# Reading a minibinder's interface with a glycosyltransferase

A lone tryptophan sits on a strand of our target, in a site built from strands, helices and loops. The target is a glycosyltransferase family A protein from unclassified Gammaproteobacteria, possibly a single domain of it, and the binder is an 86-residue miniprotein. Every structure and outcome here is predicted, with no input from binding measurements.

Target sequence: MTYKYKITHLNEFFYDFKIKLFKKQIFKLPYKSYSTYTIVSAVYNVEKYLDDFFTSIINQSIEFEKSIFLIMVDDGSTDNSANIIKRYQKLYPNNITYIYKENGGQASARNLGLKYVKTTWVTFADPDDFLDKDFFKNIDIEVSKNKNLAMLSANIIFY

Starting binder: MKEEIMKKLLKKVPELSEEVKQEFLEKEPITRENLTEAYDEMQLAVIDLFAEEHFEEEDREEAREFLIEAQKDGKVSKTLFFVKLN

Predicted structure:
Amino acid sequence: MTYKYKITHLNEFFYDFKIKLFKKQIFKLPYKSYSTYTIVSAVYNVEKYLDDFFTSIINQSIEFEKSIFLIMVDDGSTDNSANIIKRYQKLYPNNITYIYKENGGQASARNLGLKYVKTTWVTFADPDDFLDKDFFKNIDIEVSKNKNLAMLSANIIFY
Amino acid sequence: MKEEIMKKLLKKVPELSEEVKQEFLEKEPITRENLTEAYDEMQLAVIDLFAEEHFEEEDREEAREFLIEAQKDGKVSKTLFFVKLN
Repeated sequence: MTYKYKITHLNEFFYDFKIKLFKKQIFKLPYKSYSTYTIVSAVYNVEKYLDDFFTSIINQSIEFEKSIFLIMVDDGSTDNSANIIKRYQKLYPNNITYIYKENGGQASARNLGLKYVKTTWVTFADPDDFLDKDFFKNIDIEVSKNKNLAMLSANIIFY
Repeated sequence: MKEEIMKKLLKKVPELSEEVKQEFLEKEPITRENLTEAYDEMQLAVIDLFAEEHFEEEDREEAREFLIEAQKDGKVSKTLFFVKLN
């Protein structure tokens, strides 16, 4: 399984903006996030996808522990999904939140998760998504440049 | 139609223009209470644009229905929206 993504809205312009003109010596410091982000994810019988999902987000080039938070709402799964999520929660207890609810559909799970969002920015990502290493870095760069932004979008390209 | 749709989805997903994004923000202020519905509406708008760009009018409804179902399975390209909450 091969994943790639391309930010194809505002960030496509920046993605095509070549970095050959950057002052390379000025930006040797580790990247530090400008903002914080919460992913709300509705979970239903997705045990096969969760390891890829979590690893793609934990390994983001932006510093995960300071900038990215996951609210995983289990919509009544009957497979090993809950145990897998709780394993990652033990590794990152300040970043990953597990919430159980009886099955009620994706919208009900998302609405429950939104009650726990504490960050400025929120998105919905599905547990079978796989994010490129720089996905959040590119989002954070755009957010830092446009302080009056209320919304932005980015594409995940599946191969 | 399945294979044709999948080939087109793998290459790119159209994105909403800034004008359309602004219309969503102005028509219905996004809050915690309506975010889930607004998010779904934005994703449907992207699906509609994709179907309009890649399929003749007679095939668009079938393409839309397929895309909606395919996104539930996580096997197709999609757009994520980031929304600022207060």

Each variant is built on the current lead and compared with it, beginning with the starting binder.

## 1. F81W+F82R

With F81W+F82R, the modelled interface deteriorates sharply. On the binder's strand, Phe81 lies against the target's Ser153, while Phe82 fills a largely hydrophobic target pocket that includes Tyr37, Trp121, Phe135, Phe136 and Ile139. The variant cannot be placed reliably. Burying arginine's charge is a plausible cause, but the larger ring at 81 may contribute.

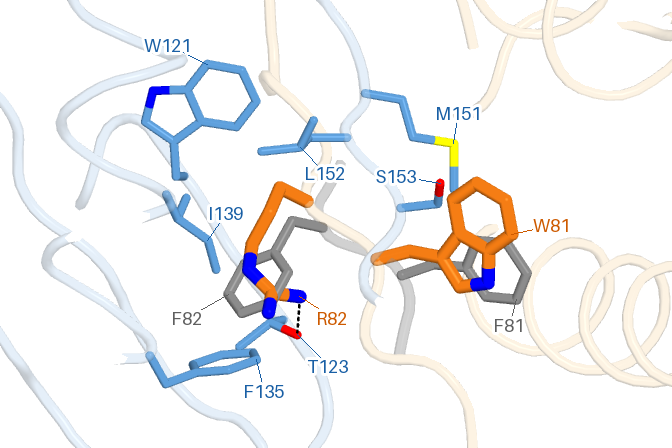
F81W+F82R near the target's Trp121, Phe135 and Ser153, with old side chains gray, new ones orange and target residues blue. The close-ups each come from a single predicted structure, whose polar contacts are dashed; some don't hold up in repeat predictions, and the text doesn't count them.

## 2. F82W

F82W is predicted to be neutral and is not kept. Tryptophan retains the pocket contacts and also reaches the target's Thr38, Ile39 and Val122. The pocket apparently accepts a larger aromatic ring without rewarding it.

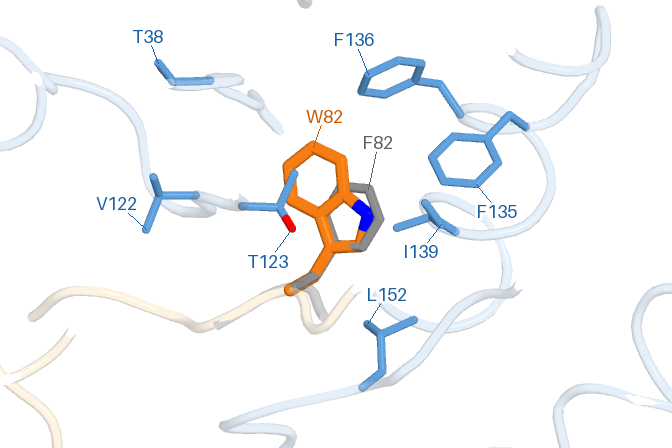
F82W among the target's Thr38, Val122, Phe135 and Phe136.

## 3. F82E

F82E makes the modelled interaction much weaker. The backbone hydrogen bond to the target's Leu152 survives, but packing with Tyr37, Phe135 and Phe136 disappears. Strand pairing probably cannot make up for a poorly filled pocket holding a carboxylate.

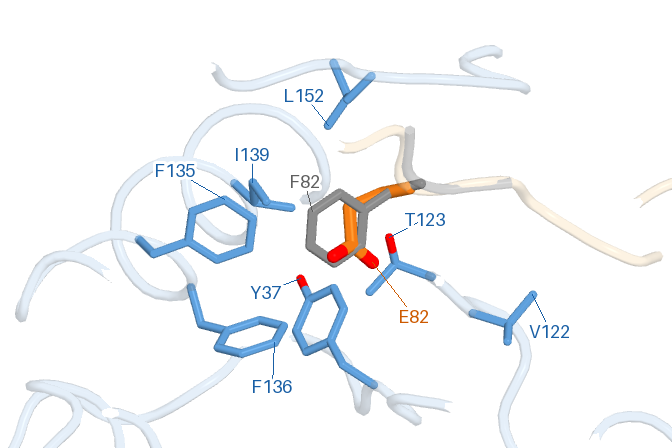
F82E with the target's Tyr37, Phe135, Phe136 and Leu152.

## 4. L85K

L85K is predicted to be strongly deleterious. Just beyond the binder's strand, Leu85 rests on the target's Val122. Lysine keeps the backbone bond to the target's Thr120 but leans on that residue instead, and the binder shifts. This suggests that Val122 favors a hydrophobic partner.

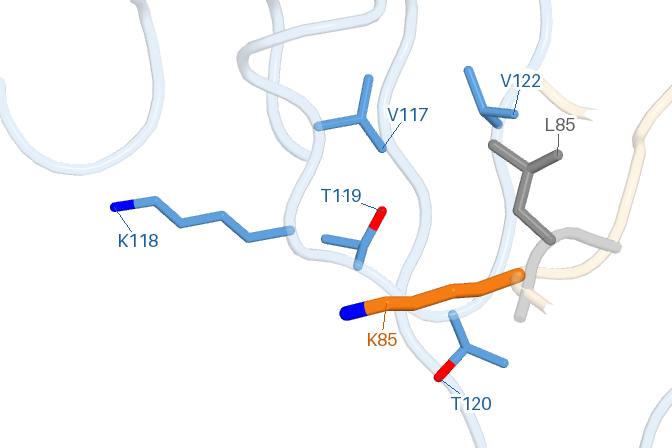
L85K beside the target's Thr120 and Val122.

## 5. L35R+F81Y

The pair L35R+F81Y greatly weakens the modelled interaction. Leu35, on the binder's second helix, covers the target's Leu114 and Phe124, while Phe81 meets the target's Ser153. No dependable binding arrangement emerges for the variant. A charge on that nonpolar patch looks costly, although we cannot separate it from the hydroxyl added at 81.

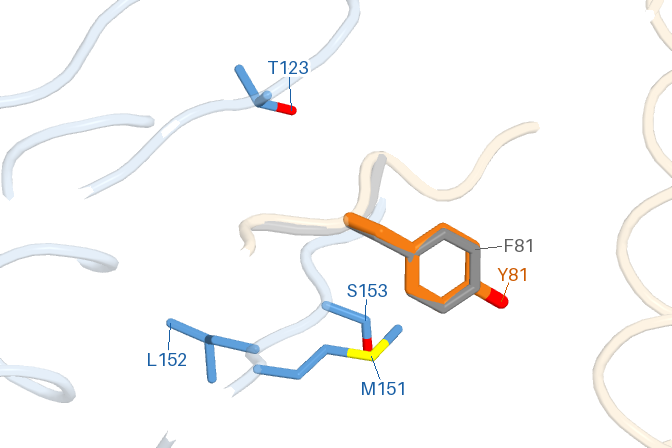
F81Y near the target's Thr123, Met151 and Ser153.

## 6. Y39D

Under Y39D, the modelled interface deteriorates severely. Tyr39, also on the second helix, both contacts the target's Phe124 and hydrogen-bonds to its backbone. With aspartate, the binder's placement becomes uncertain. A short, charged side chain probably does neither job.

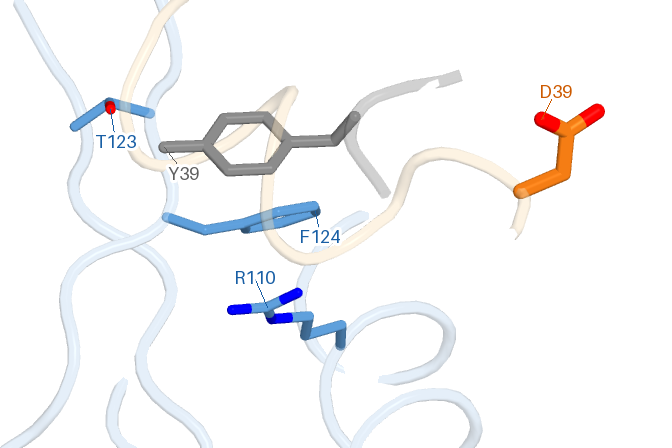
Y39D laid onto the current lead's pose, near the target's Arg110, Thr123 and Phe124.

## 7. D40E

D40E leaves the modelled interaction essentially unchanged. Asp40, on the second helix, forms a salt bridge with the target's Arg110, whereas the longer glutamate only grazes Arg110 and Ala107. The bridge seems dispensable, but with no gain we keep aspartate.

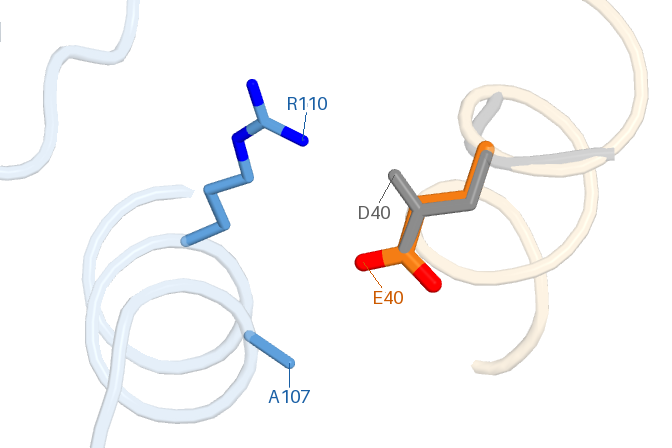
D40E beside the target's Ala107 and Arg110.

## 8. K21A

The prediction for K21A is neutral. On the binder's first helix, alanine still touches the target's Met151 but gives up lysine's hydrogen bond to Ser153. That bond may be worth little because water competes for it. The starting binder remains the current lead.

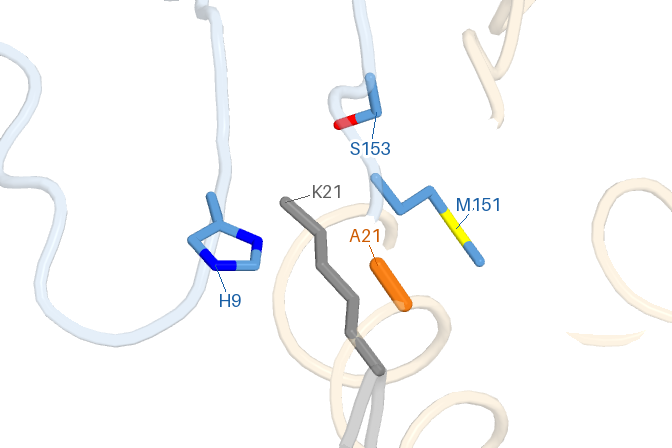
K21A near the target's Met151 and Ser153.

## 9. E15F+E18R

E15F+E18R is predicted to be deleterious. On the first helix, replacing Glu15 removes a negative charge near the target's Glu12, but phenylalanine only brushes the target's Thr8 and Asn155. Position 18 has no lasting target contact before or after. The binder shifts, and its Ser77 loses a hydrogen bond to the target's Phe158. The rearrangement may outweigh any relief of repulsion, and either mutation could be responsible.

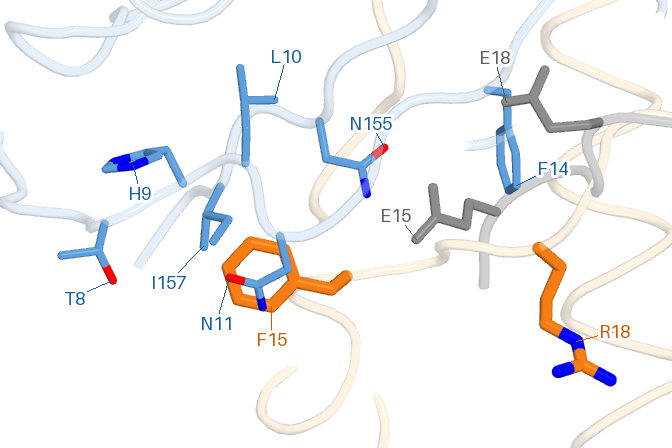
E15F+E18R near the target's Thr8 and Asn155, with the old binder laid onto the new pose.

## 10. V13L

With V13L, the modelled interface improves, and this variant becomes the current lead. On the first helix, leucine still lies against the target's Asn155, though valine's backbone hydrogen bond to it is gone. Elsewhere, the binder's Leu10, Lys21 and Arg32 gain packing with the target's Ile157, Leu152 and Leu114, respectively. The longer side chain may help the binder settle more snugly.

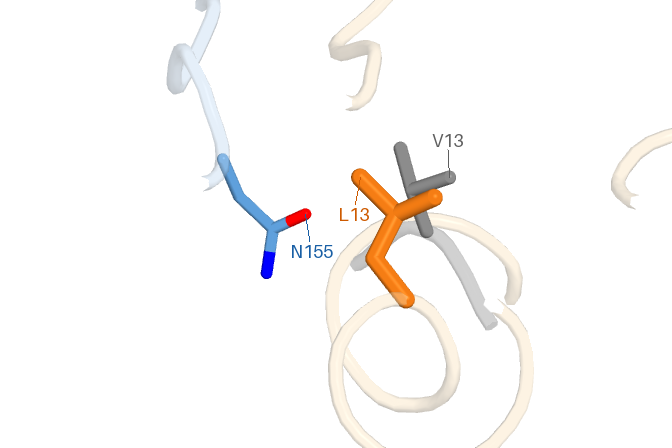
V13L beside the target's Asn155.

## 11. L10K+A63V

The modelled interaction gets stronger with L10K+A63V, so both join V13L in the current lead. Lys10, on the first helix, meets the target's Ile157 as leucine does, presumably through its hydrocarbon stem. Position 63, on the third helix, makes no consistent target contact in either form. The contacts do not explain the gain or tell us which mutation supplies it.

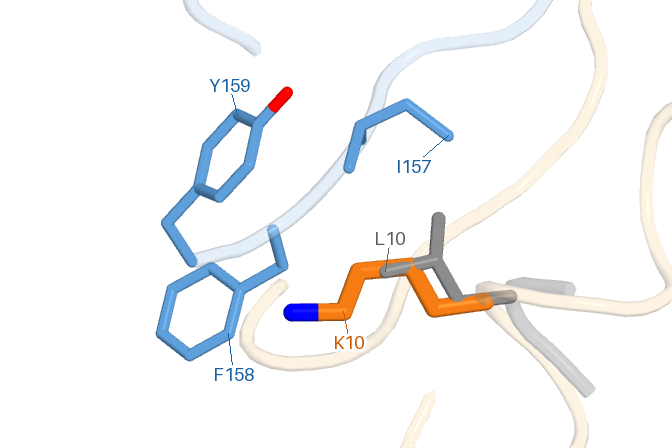
L10K near the target's Ile157, Phe158 and Tyr159.

## 12. S77P

S77P is predicted to be neutral and is set aside. In the loop before the binder's strand, Ser77 contacts the target's Ile157 and hydrogen-bonds to the backbone of Phe158. Proline lacks the hydroxyl and only skims Ile156 and Phe158. The binder's Lys10 picks up a bond to that same backbone, which may compensate.

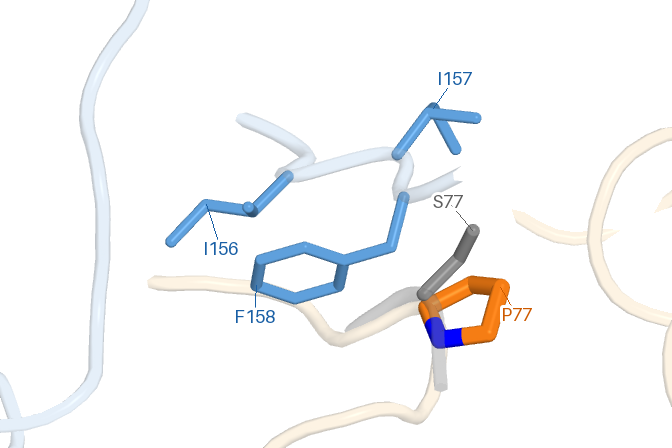
S77P alongside the target's Ile156, Ile157 and Phe158.

## 13. K84V+L85I

The modelled interface holds steady with K84V+L85I, and neither is carried forward. At the strand's end, Val84 loses lysine's hydrogen bond to the target's Lys147 but preserves packing with Thr120, Trp121 and Ala150. Ile85 loses the backbone bond to Thr120 yet still covers the target's Val122. Set beside L85K, this suggests that nonpolar contact matters more here than that bond.

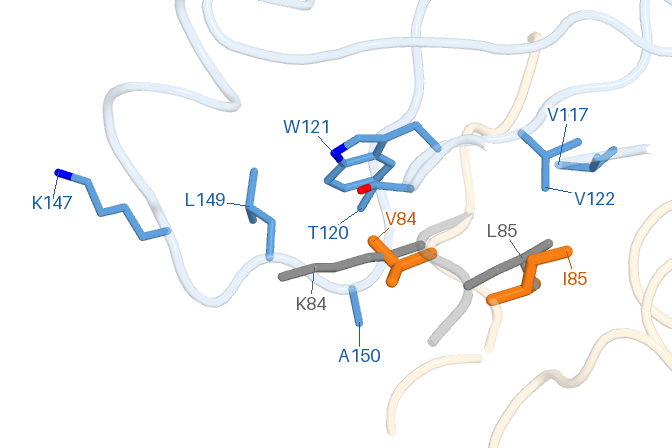
K84V+L85I with the target's Thr120, Trp121, Val122 and Ala150.

## 14. K75L+S77P

K75L+S77P has little effect on the modelled interaction, so the current lead stays. In the binder's loop, Lys75 rests against the target's Phe158, which leucine hardly reaches. Pro77 again loses serine's contacts while Lys10 gains its hydrogen bond. Since S77P alone is neutral, lysine at 75 appears to add little.

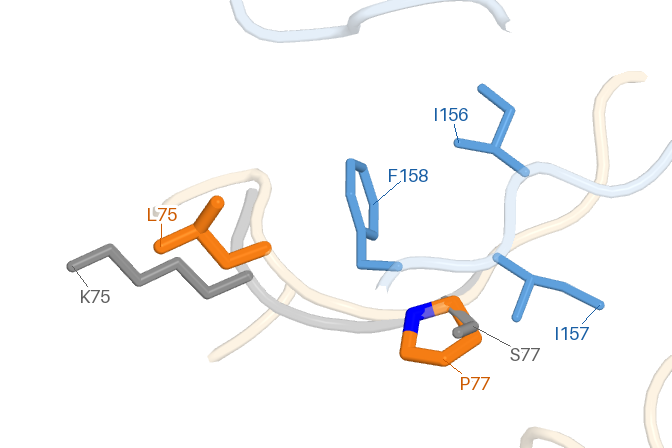
K75L+S77P near the target's Ile156, Ile157 and Phe158.

## 15. R32M+S77F

R32M+S77F is predicted to be highly deleterious and is dropped. From a binder loop, Arg32 hydrogen-bonds to the backbone of the target's Leu114 and Val117, which methionine's side chain cannot do. Phe77 loses serine's hydrogen bond and sits only loosely by the target's Ile156 to Phe158. New contacts elsewhere do not compensate. Because proline is tolerated at 77, suspicion falls on losing Arg32, but phenylalanine's bulk could also be responsible.

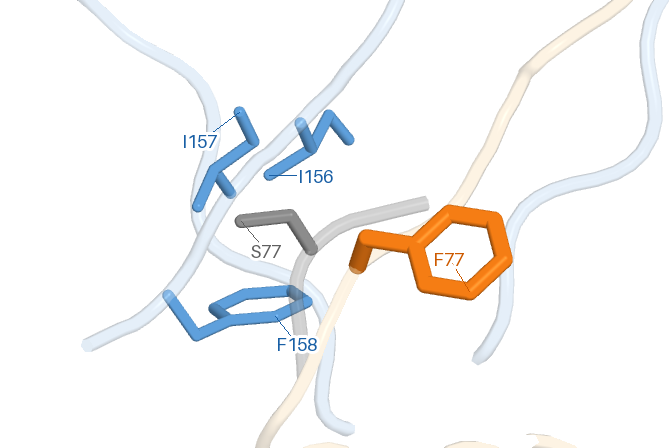
S77F beside the target's Ile156, Ile157 and Phe158.

## What this target wants

The best design overall is variant 11, carrying L10K+V13L+A63V. Its interface is confidently predicted and is a large modelled improvement over the start.

Final binder: MKEEIMKKLKKKLPELSEEVKQEFLEKEPITRENLTEAYDEMQLAVIDLFAEEHFEEEDREEVREFLIEAQKDGKVSKTLFFVKLN

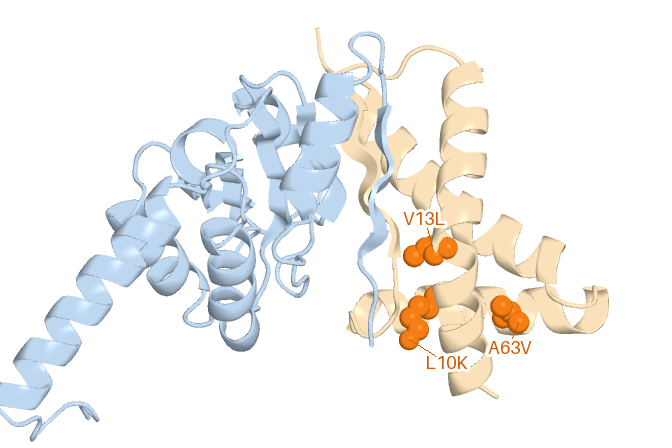
The final complex, with the target pale blue, the binder pale orange and the side chains of L10K+V13L+A63V as orange spheres.

The predictions favor a binder strand, residues 78 to 84, that pairs with the target's backbone and places an aromatic ring at 82 in the pocket beside the target's Trp121. They favor leucine or isoleucine at 85 against the target's Val122, tyrosine at 39 against its Phe124, and leucine over valine at 13. Lys10 and Val63 are favored as a pair. The binder's Arg32, Leu35 and Phe81 look worth keeping, though that evidence comes only from double mutations.

Binder positions 21, 40, 75 and 84 tolerate the substitutions tried, and 77 accepts proline. Above all, the predictions advise against putting charge in place of the aromatic or aliphatic side chains at 39, 82 and 85, and probably at 35.